User: The target is an HPt domain-containing protein from Burkholderiales.

Target sequence: MPTDYSPGHAPIYLDPARALEQIGDSTALHEMLDMLQTALDRDIPQIFQCLAAHDVSAANRLLHSLKGFIPIFCVDALCDHVAQVEQLSKSGSAAEVETAYALLSPKLVQLQTEIDAHLG

Starting minibinder: DERQRRSLLKIFAAYMAHERGDGASAREIMAQFTEEEADELEAYLEKRPPIARKLLPVLRQLRREARQ

This is the structural model for those sequences.
């Protein structure tokens, strides 16, 4: 079995076959993955910036949006982790959420890599 | 089939904006649909329950708001 991520061809977090089943069109899947990548490029650093500024409400809004749309494309383990951090951000302090998000963000960065590899 | 793909991409963009709390962008995107295009998109989504659970409620909400 691979470790926390596969260095070969199999993605750890992205589930393109299940996404294709839901979307029903390969071209639409690829365009939606490009849109997801754009959102991740913007939101991954922005969540850190919100937390550094102690704007937990803004961080929660961004985490909430990720929680909403990544289940279309991603395995349950990642979706559950996003949901856990989003839930914490509803009532947690900036420091608590930042600590939790620091464990999540490398997985989101790995997802960006997997999307790039899938799109080629 | 390209028209269906473009409608799907538009609703996904509107959905992403809506989820971020950007209702203005979501409504601007939805204003690009004719009623016929929106009807066709709803019919398409109703045949695909997993993705419909995400997209169809937002599509219906945005259509209701546009109609008042």
């Amino acid at each position: 079995m691979p470790t926390d991520y596969s260095p070969g061809h199999a993605p750890i977090y992205l589930d393109p076959a299940r996404a294709l089943e839901q979307i029903g069109d390969s071209t639409a899947l690829h365009e939606m993955l490009d849109m997801l990548q754009t959102a991740l490029d913007r939101d991954i650093p922005q969540i850190f910036q919100c937390l550094a500024a102690h704007d937990v409400s803004a961080a929660n809004r961004l985490l909430h949006s990720l929680k909403g749309f990544i289940p279309i494309f991603c395995v349950d383990a990642l979706c559950d982790h996003v949901a856990q951090v989003e839930q914490l951000s509803k009532s947690g302090s900036a420091a608590e959420v930042e600590t939790a998000y620091a464990l999540l963000s490398p997985k989101l960065v790995q997802l960006q890599t997997e999307i790039d590899a899938h799109l080629g | 089939d390209e028209r269906q793909r473009r409608s799907l991409l538009k609703i996904f963009a509107a959905y992403m904006a809506h989820e971020r709390g950007d209702g203005a962008s979501a409504r601007e995107i939805m204003a690009q649909f004719t009623e016929e295009e929106a009807d066709e998109l709803e019919a398409y989504l109703e045949k695909r329950p997993p993705i419909a659970r995400k997209l169809l409620p937002v599509l219906r909400q945005l259509r209701r708001e546009a109609r008042q």

All structures and binding changes here are computed predictions, not laboratory measurements.

For the binder variant Glu19Gln/Ile51Ala, which way does binding move?

Expert: Upward: predicted binding improves, and this variant becomes the parent. In binder helix 4, Ile51 lies against target Gln22 and Ile23. Ala51 touches target Gln22, Pro71 and Ile72, and both it and binder Ala52 gain backbone hydrogen bonds to Gln22. The smaller side chain may let the backbone approach, although the mutations are not tested separately. Binder position 19 keeps touching target Ser65.

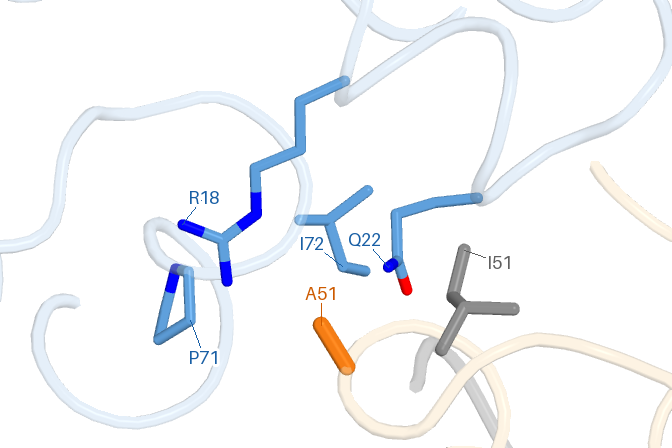
Ile51Ala, with the old binder laid onto the new pose, the old side chain gray, the new one orange, and target Arg18, Gln22, Pro71 and Ile72 blue. The close-ups each come from a single predicted structure, whose polar contacts are dashed; the text counts only contacts that most of the models share.

User: Is Gln4Arg/Leu9Val neutral as far as binding goes?

Expert: No, it is predicted to be beneficial, and both mutations carry forward. In binder helix 1, Val9 keeps leucine's contact with target Glu31 and adds Ala28, while position 4 makes no lasting contact either way. Valine may fit more snugly, but its share of the gain is unclear.

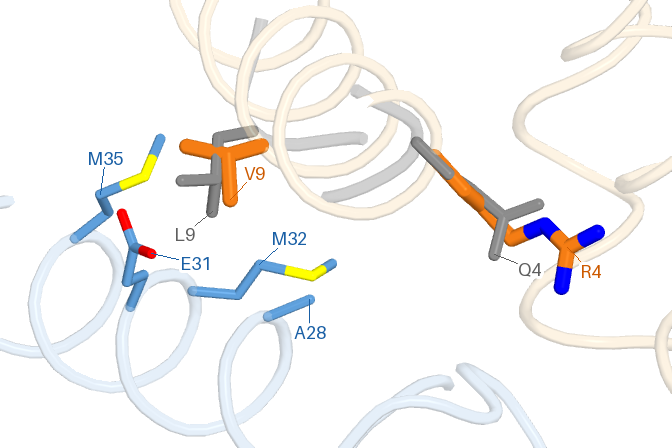
Leu9Val and Gln4Arg, with target Ala28, Glu31, Met32 and Met35.

User: Is Ala17Glu/Gln32Leu bad news for binding?

Expert: Yes, predicted binding is far worse, so the parent stays. Neither binder position, in helices 1 and 2 respectively, holds a target contact before or after. Other binder residues even gain contacts with target Met35 and Leu62, so the interface does not explain the loss.

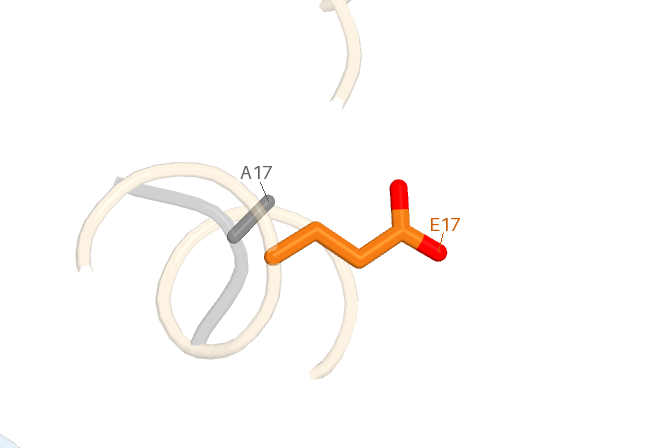
Ala17Glu, with no target residue near enough to draw.

User: In which direction does Arg5His/Tyr15Leu take binding?

Expert: Downward: modelled binding deteriorates, and the parent is kept. In binder helix 1, His5 replaces arginine's salt bridge to target Glu31 with a hydrogen bond. Binder Leu15 still meets target Phe69 but, lacking a hydroxyl, loses tyrosine's hydrogen bond to the target Gly68 backbone. Either mutation could contribute.

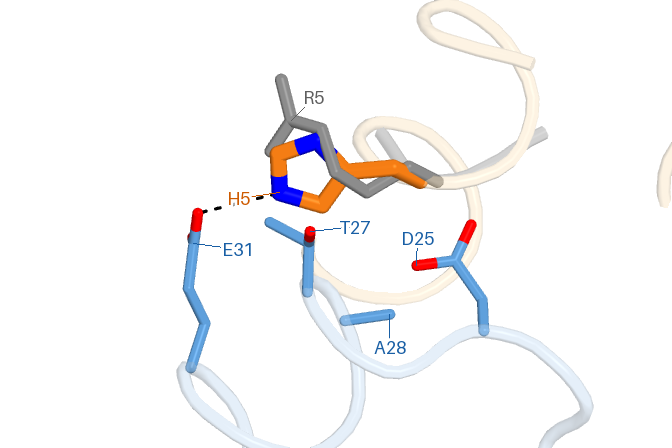
Arg5His, with target Asp25, Thr27, Ala28 and Glu31.

User: Is Met16Lys/Leu55Ala a neutral change?

Expert: No, it is predicted to be highly detrimental and is dropped. In the parent, binder Met16 rests against target Met35 and Phe69, and binder Leu55 against target Ile72. The variant cannot be placed reliably, so its contacts are unknown. Putting a charge on a hydrophobic surface while shortening another nonpolar side chain plausibly undermines the packing.

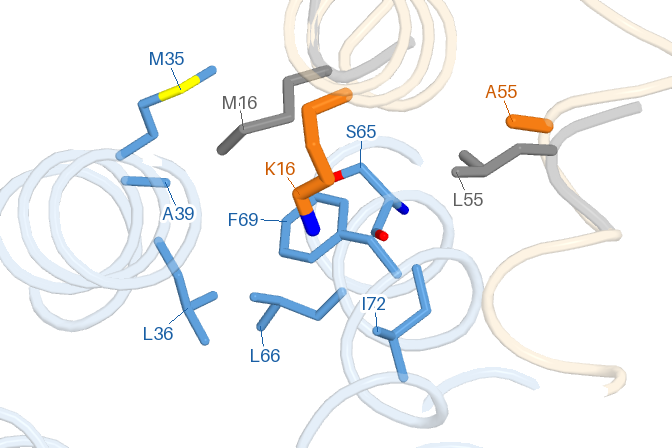
Met16Lys/Leu55Ala laid onto the parent's pose, with target Met35, Phe69 and Ile72.

User: Does Gln19Ser/Pro49Tyr spell trouble for binding?

Expert: Yes, binding is expected to weaken, so the parent stands. Binder Ser19 touches target Ser65 as glutamine does. In the binder's loop, however, Pro49 sits against target Glu21 and Gln22, whereas Tyr49 finds no stable partner. Despite new hydrogen bonds nearby, binder Ala51 loses its bond to target Gln22, suggesting that rigid proline helps position the start of helix 4.

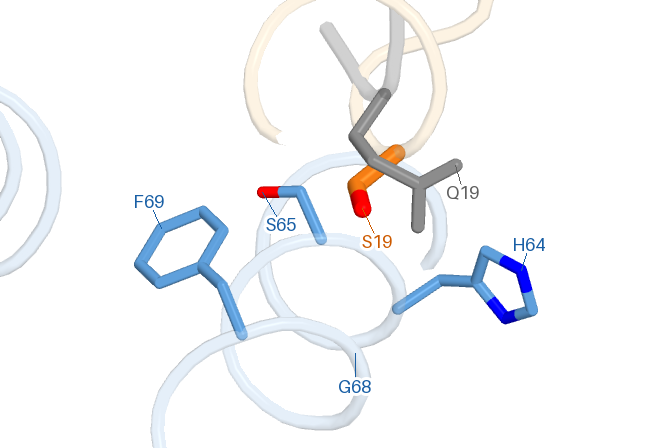
Gln19Ser, with target His64, Ser65, Gly68 and Phe69.

User: Which way does binding go with Val9Leu/Pro57Val?

Expert: Neither way: the prediction is about the same, and the parent remains. Binder Leu9 keeps target Glu31 and trades Ala28 for Met32, while binder position 57 stays off the interface. Position 9 appears to accept either aliphatic side chain, which cautions against crediting valine for the earlier gain.

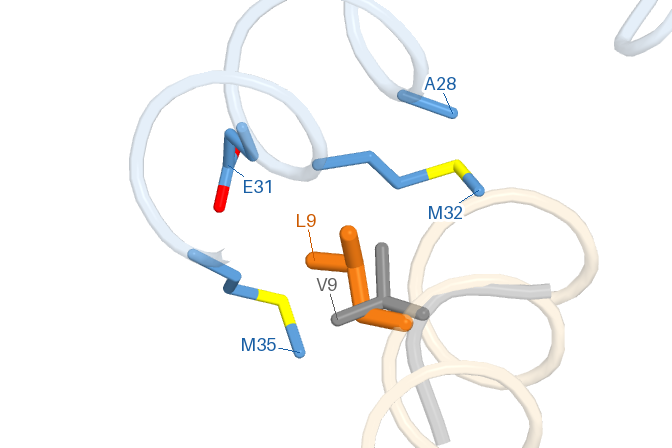
Val9Leu, with target Ala28, Glu31, Met32 and Met35.

User: Is Leu8Phe/Arg20Glu neutral for binding?

Expert: No, it is computed to be detrimental and is not kept. Binder Arg20 sits near the like charge of target Arg42, and Glu20 turns that pairing into a salt bridge. Meanwhile, binder position 8 shifts from target Ala28 to Ile23 and Met32, and binder Phe12 loses target Phe69. The added ring may disturb helix 1; in any case, better charge pairing is not enough here.

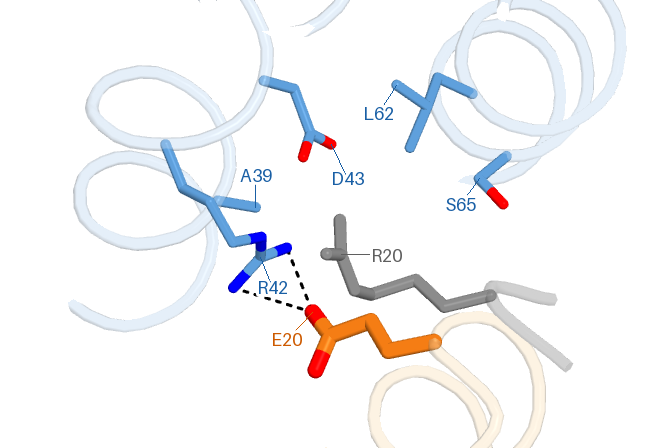
Arg20Glu, with target Ala39, Arg42 and Asp43.

User: Is Phe12Glu/Ala52Glu bad news for the binder?

Expert: Yes, predicted binding falls sharply, and the parent stays. Binder Phe12 normally nestles among target Met32, Met35, Phe69 and Phe73, while binder Ala52 bonds through its backbone to target Gln22. No dependable arrangement emerges for the variant. Burying a carboxylate in that hydrophobic patch is probably costly, though Ala52Glu may also hurt.

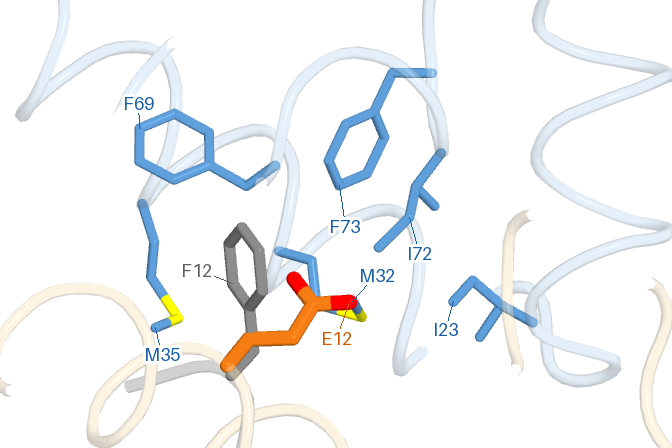
Phe12Glu laid onto the parent's pose, with target Met32, Met35, Phe69 and Phe73.

User: What is the direction of any change with Tyr15Gln/Ala52Leu?

Expert: Downward: predicted binding weakens, and the variant is set aside. Binder Gln15 only grazes target Gly68 and Phe69, losing tyrosine's hydrogen bond and ring packing. Binder Leu52 keeps the backbone bond to target Gln22 and adds Ile23, but the binder's loop lets go of target Glu21. Both sites may contribute.

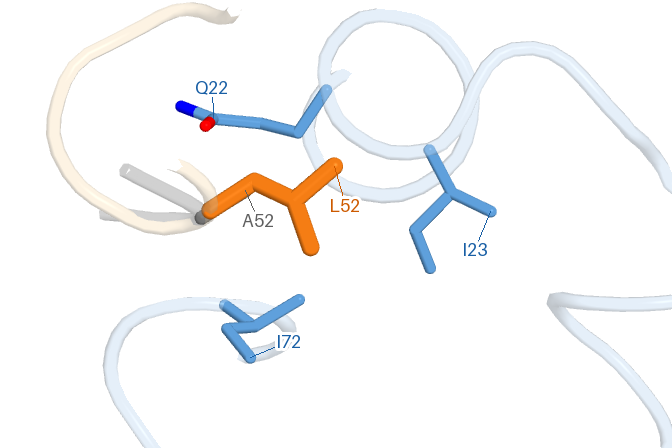
Ala52Leu, with target Gln22, Ile23 and Ile72.

User: Does Arg20His/Pro49Leu leave binding unchanged?

Expert: No, modelled binding is much worse, so the parent is retained. Binder His20 leaves target Arg42, hydrogen-bonds to Asp43 and touches Phe69. Binder Leu49 keeps proline's partners, but neighbouring Arg48 loses its bond to the target Glu21 backbone. A looser loop is possible, though the contacts hardly explain so large a drop.

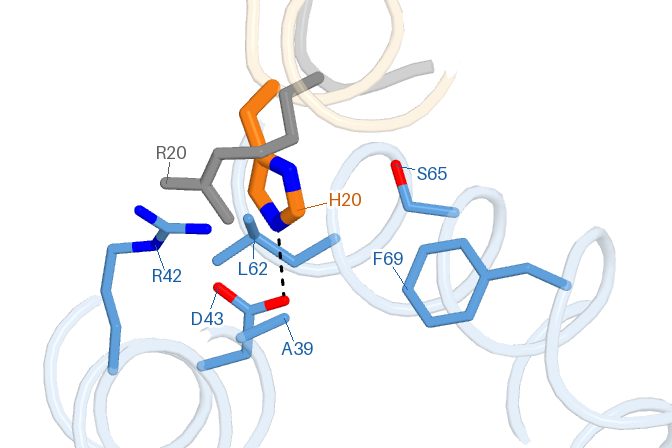
Arg20His, with target Arg42, Asp43 and Phe69.

User: Is Asp1Asn/Val58Phe bad for binding?

Expert: No, it is good news: predicted binding improves, making this the new parent. Binder Asp1 brushes target Asp25, whereas Asn1 has no lasting contact. Position 58 in binder helix 4 stays off the target, and target Ile72 now meets binder Phe12 instead of Leu55. Less charge repulsion or altered internal packing could help, but the contacts do not settle it.

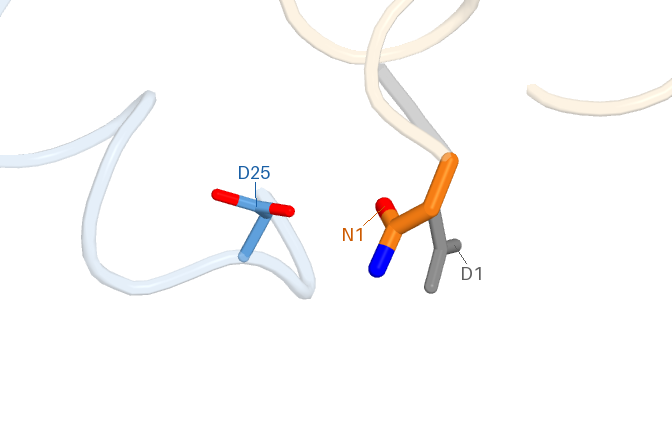
Asp1Asn, with target Asp25.

User: Which way does Asn1Asp/Gln19Glu shift binding?

Expert: There is no clear shift in the prediction, and the parent stays. Binder Asp1 brings a like charge near target Asp25, while binder Glu19 keeps target Ser65 and adds a hydrogen bond to His64. These reversions may offset each other, or both may matter little, which would point to Ile51Ala and Val58Phe in the earlier gains.

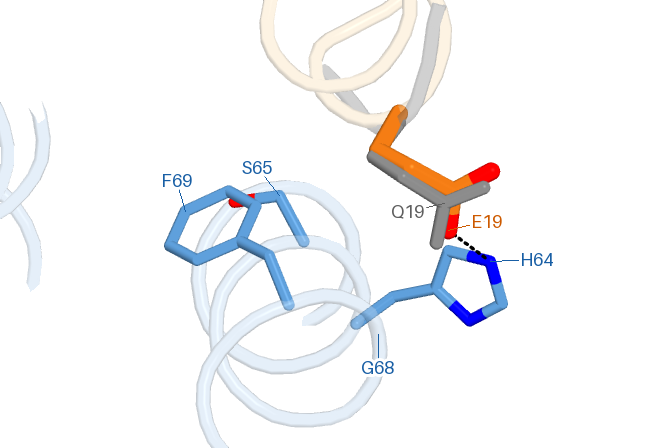
Gln19Glu, with target His64 and Ser65.

User: Is Arg48Met/Ala51Arg a neutral pair?

Expert: No, it is predicted to be severely detrimental and is discarded. Binder Met48 touches target Gln22 and Ile23 but cannot replace arginine's hydrogen bond to the Glu21 backbone. Binder Arg51 gains a salt bridge to target Asp76 and bonds to the Pro71 and Cys74 backbone, yet approaches the target's positive Arg18. Binder Ala52 also loses its bond to target Gln22. The new polar contacts apparently cannot make up for the disturbed fit.

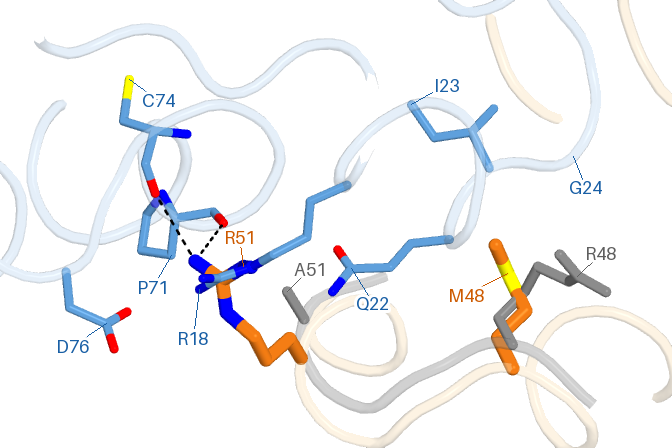
Ala51Arg and Arg48Met, with target Arg18, Gln22, Ile23, Pro71, Cys74 and Asp76.

User: Is Arg5Tyr/Tyr15Arg bad news?

Expert: Yes, computed binding declines, and the parent holds. Binder Tyr5 gives up target Asp25 but keeps Thr27 and Ala28 and hydrogen-bonds to Glu31. Binder Arg15 merely skims target Gly68, without tyrosine's hydrogen bond or its packing on target Phe69. The missing bond recurs with leucine and glutamine here, making position 15 the likelier cause.

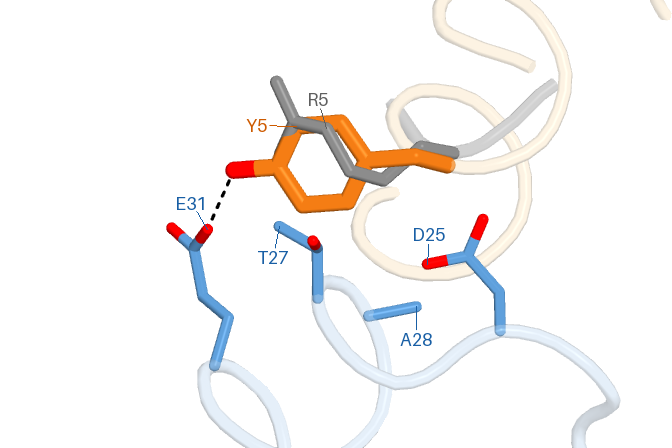
Arg5Tyr, with target Asp25, Thr27, Ala28 and Glu31.

User: For Tyr15Gln/Pro49Tyr, where does binding go?

Expert: Steeply downward in the prediction, so the parent is unchanged. Binder Gln15 scarcely reaches target Gly68 and Phe69, and binder Tyr49 leaves target Glu21 and only brushes Gln22. Binder Ala52 loses its backbone bond too. Each mutation has already appeared in a poorer variant, and together they seem to loosen two separate anchors.

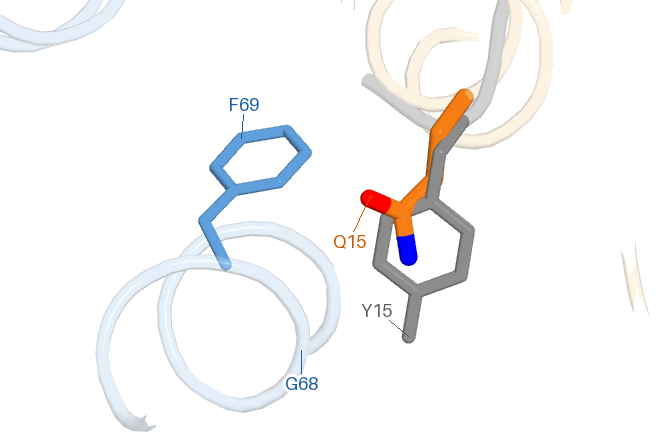
Tyr15Gln, with target Gly68 and Phe69.

User: Is Val9Thr/Phe12Met neutral as far as binding goes?

Expert: Yes, it is predicted to be about neutral, and is not carried forward. Binder Thr9 loses target Ala28 but hydrogen-bonds to Glu31. Binder Met12 keeps target Met32, Met35 and Phe73 while giving up Phe69 and Ile72. A flexible hydrophobic side chain seems able to stand in for the ring, unless threonine masks a cost.

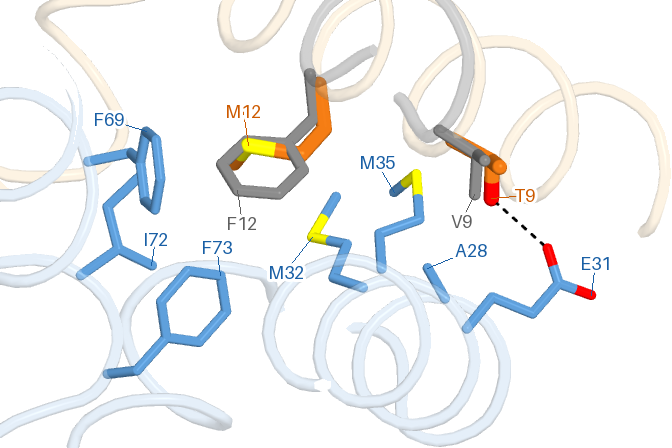
Phe12Met and Val9Thr, with target Glu31, Met32, Met35 and Phe73.

User: Does Arg4Thr/Arg5Met harm binding?

Expert: No, the prediction is neither better nor worse, and the parent stays. Binder position 4 still has no stable partner, while binder Met5 keeps target Asp25 and Ala28 and loses Thr27. Positive charge therefore looks dispensable at both positions.

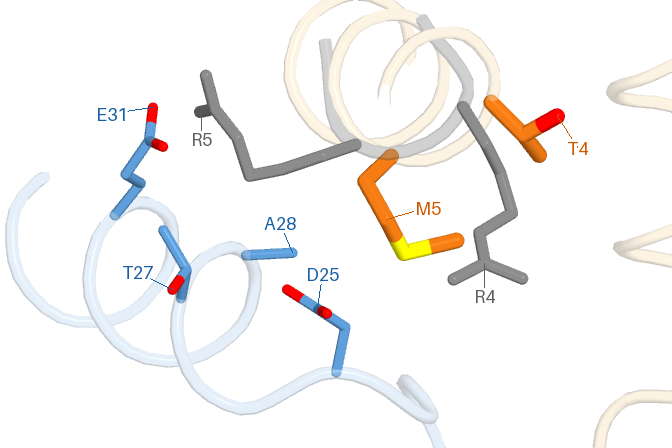
Arg5Met and Arg4Thr, with target Asp25, Thr27, Ala28 and Glu31.

User: Which design is best overall, and what does this target want from a binder?

Expert: The best carries Asp1Asn/Gln4Arg/Leu9Val/Glu19Gln/Ile51Ala/Val58Phe. Its predicted binding is far better than the starting design's, and its interface is modelled with confidence.

Final sequence: NERRRRSLVKIFAAYMAHQRGDGASAREIMAQFTEEEADELEAYLEKRPPAARKLLPFLRQLRREARQ

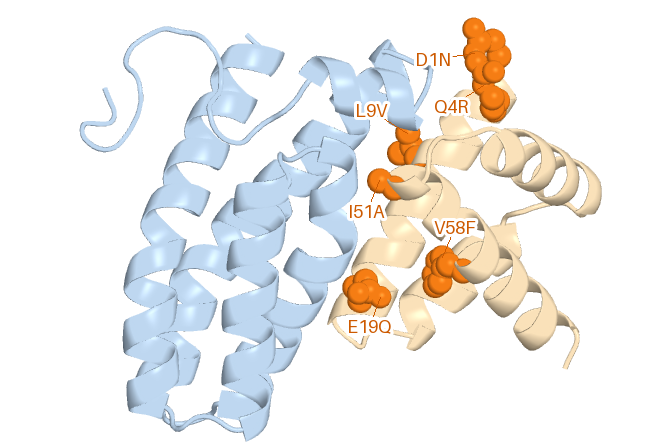
The final complex, with the target pale blue, the binder pale orange and side chains that differ from the start as orange spheres.

Because the mutations come in pairs, preferences at single positions are inferences. Along binder helix 1, the predictions favor hydrophobic side chains over the target patch of Met32, Met35, Phe69 and Phe73: phenylalanine or perhaps methionine at 12, and methionine at 16. They favor tyrosine at 15, which both lies against target Phe69 and hydrogen-bonds to the Gly68 backbone.

At the second anchor, they favor a close fit to target Glu21, Gln22 and Ile23. Binder Tyr44 and Arg48 hydrogen-bond to the target backbone, Pro49 probably shapes the loop, and small alanines at 51 and 52 bond through their own backbone to target Gln22. Binder positions 4, 5, 9 and 19 appear more forgiving, and Asn1 and Phe58 are worth keeping despite lacking direct contacts.

The predictions disfavor charges at binder positions 12 and 16, replacing Tyr15, Arg48 or Pro49, and bulk at 51 or 52. They also argue against adding a salt bridge at the edge of the interface if the hydrophobic packing or backbone hydrogen bonds suffer in the same design.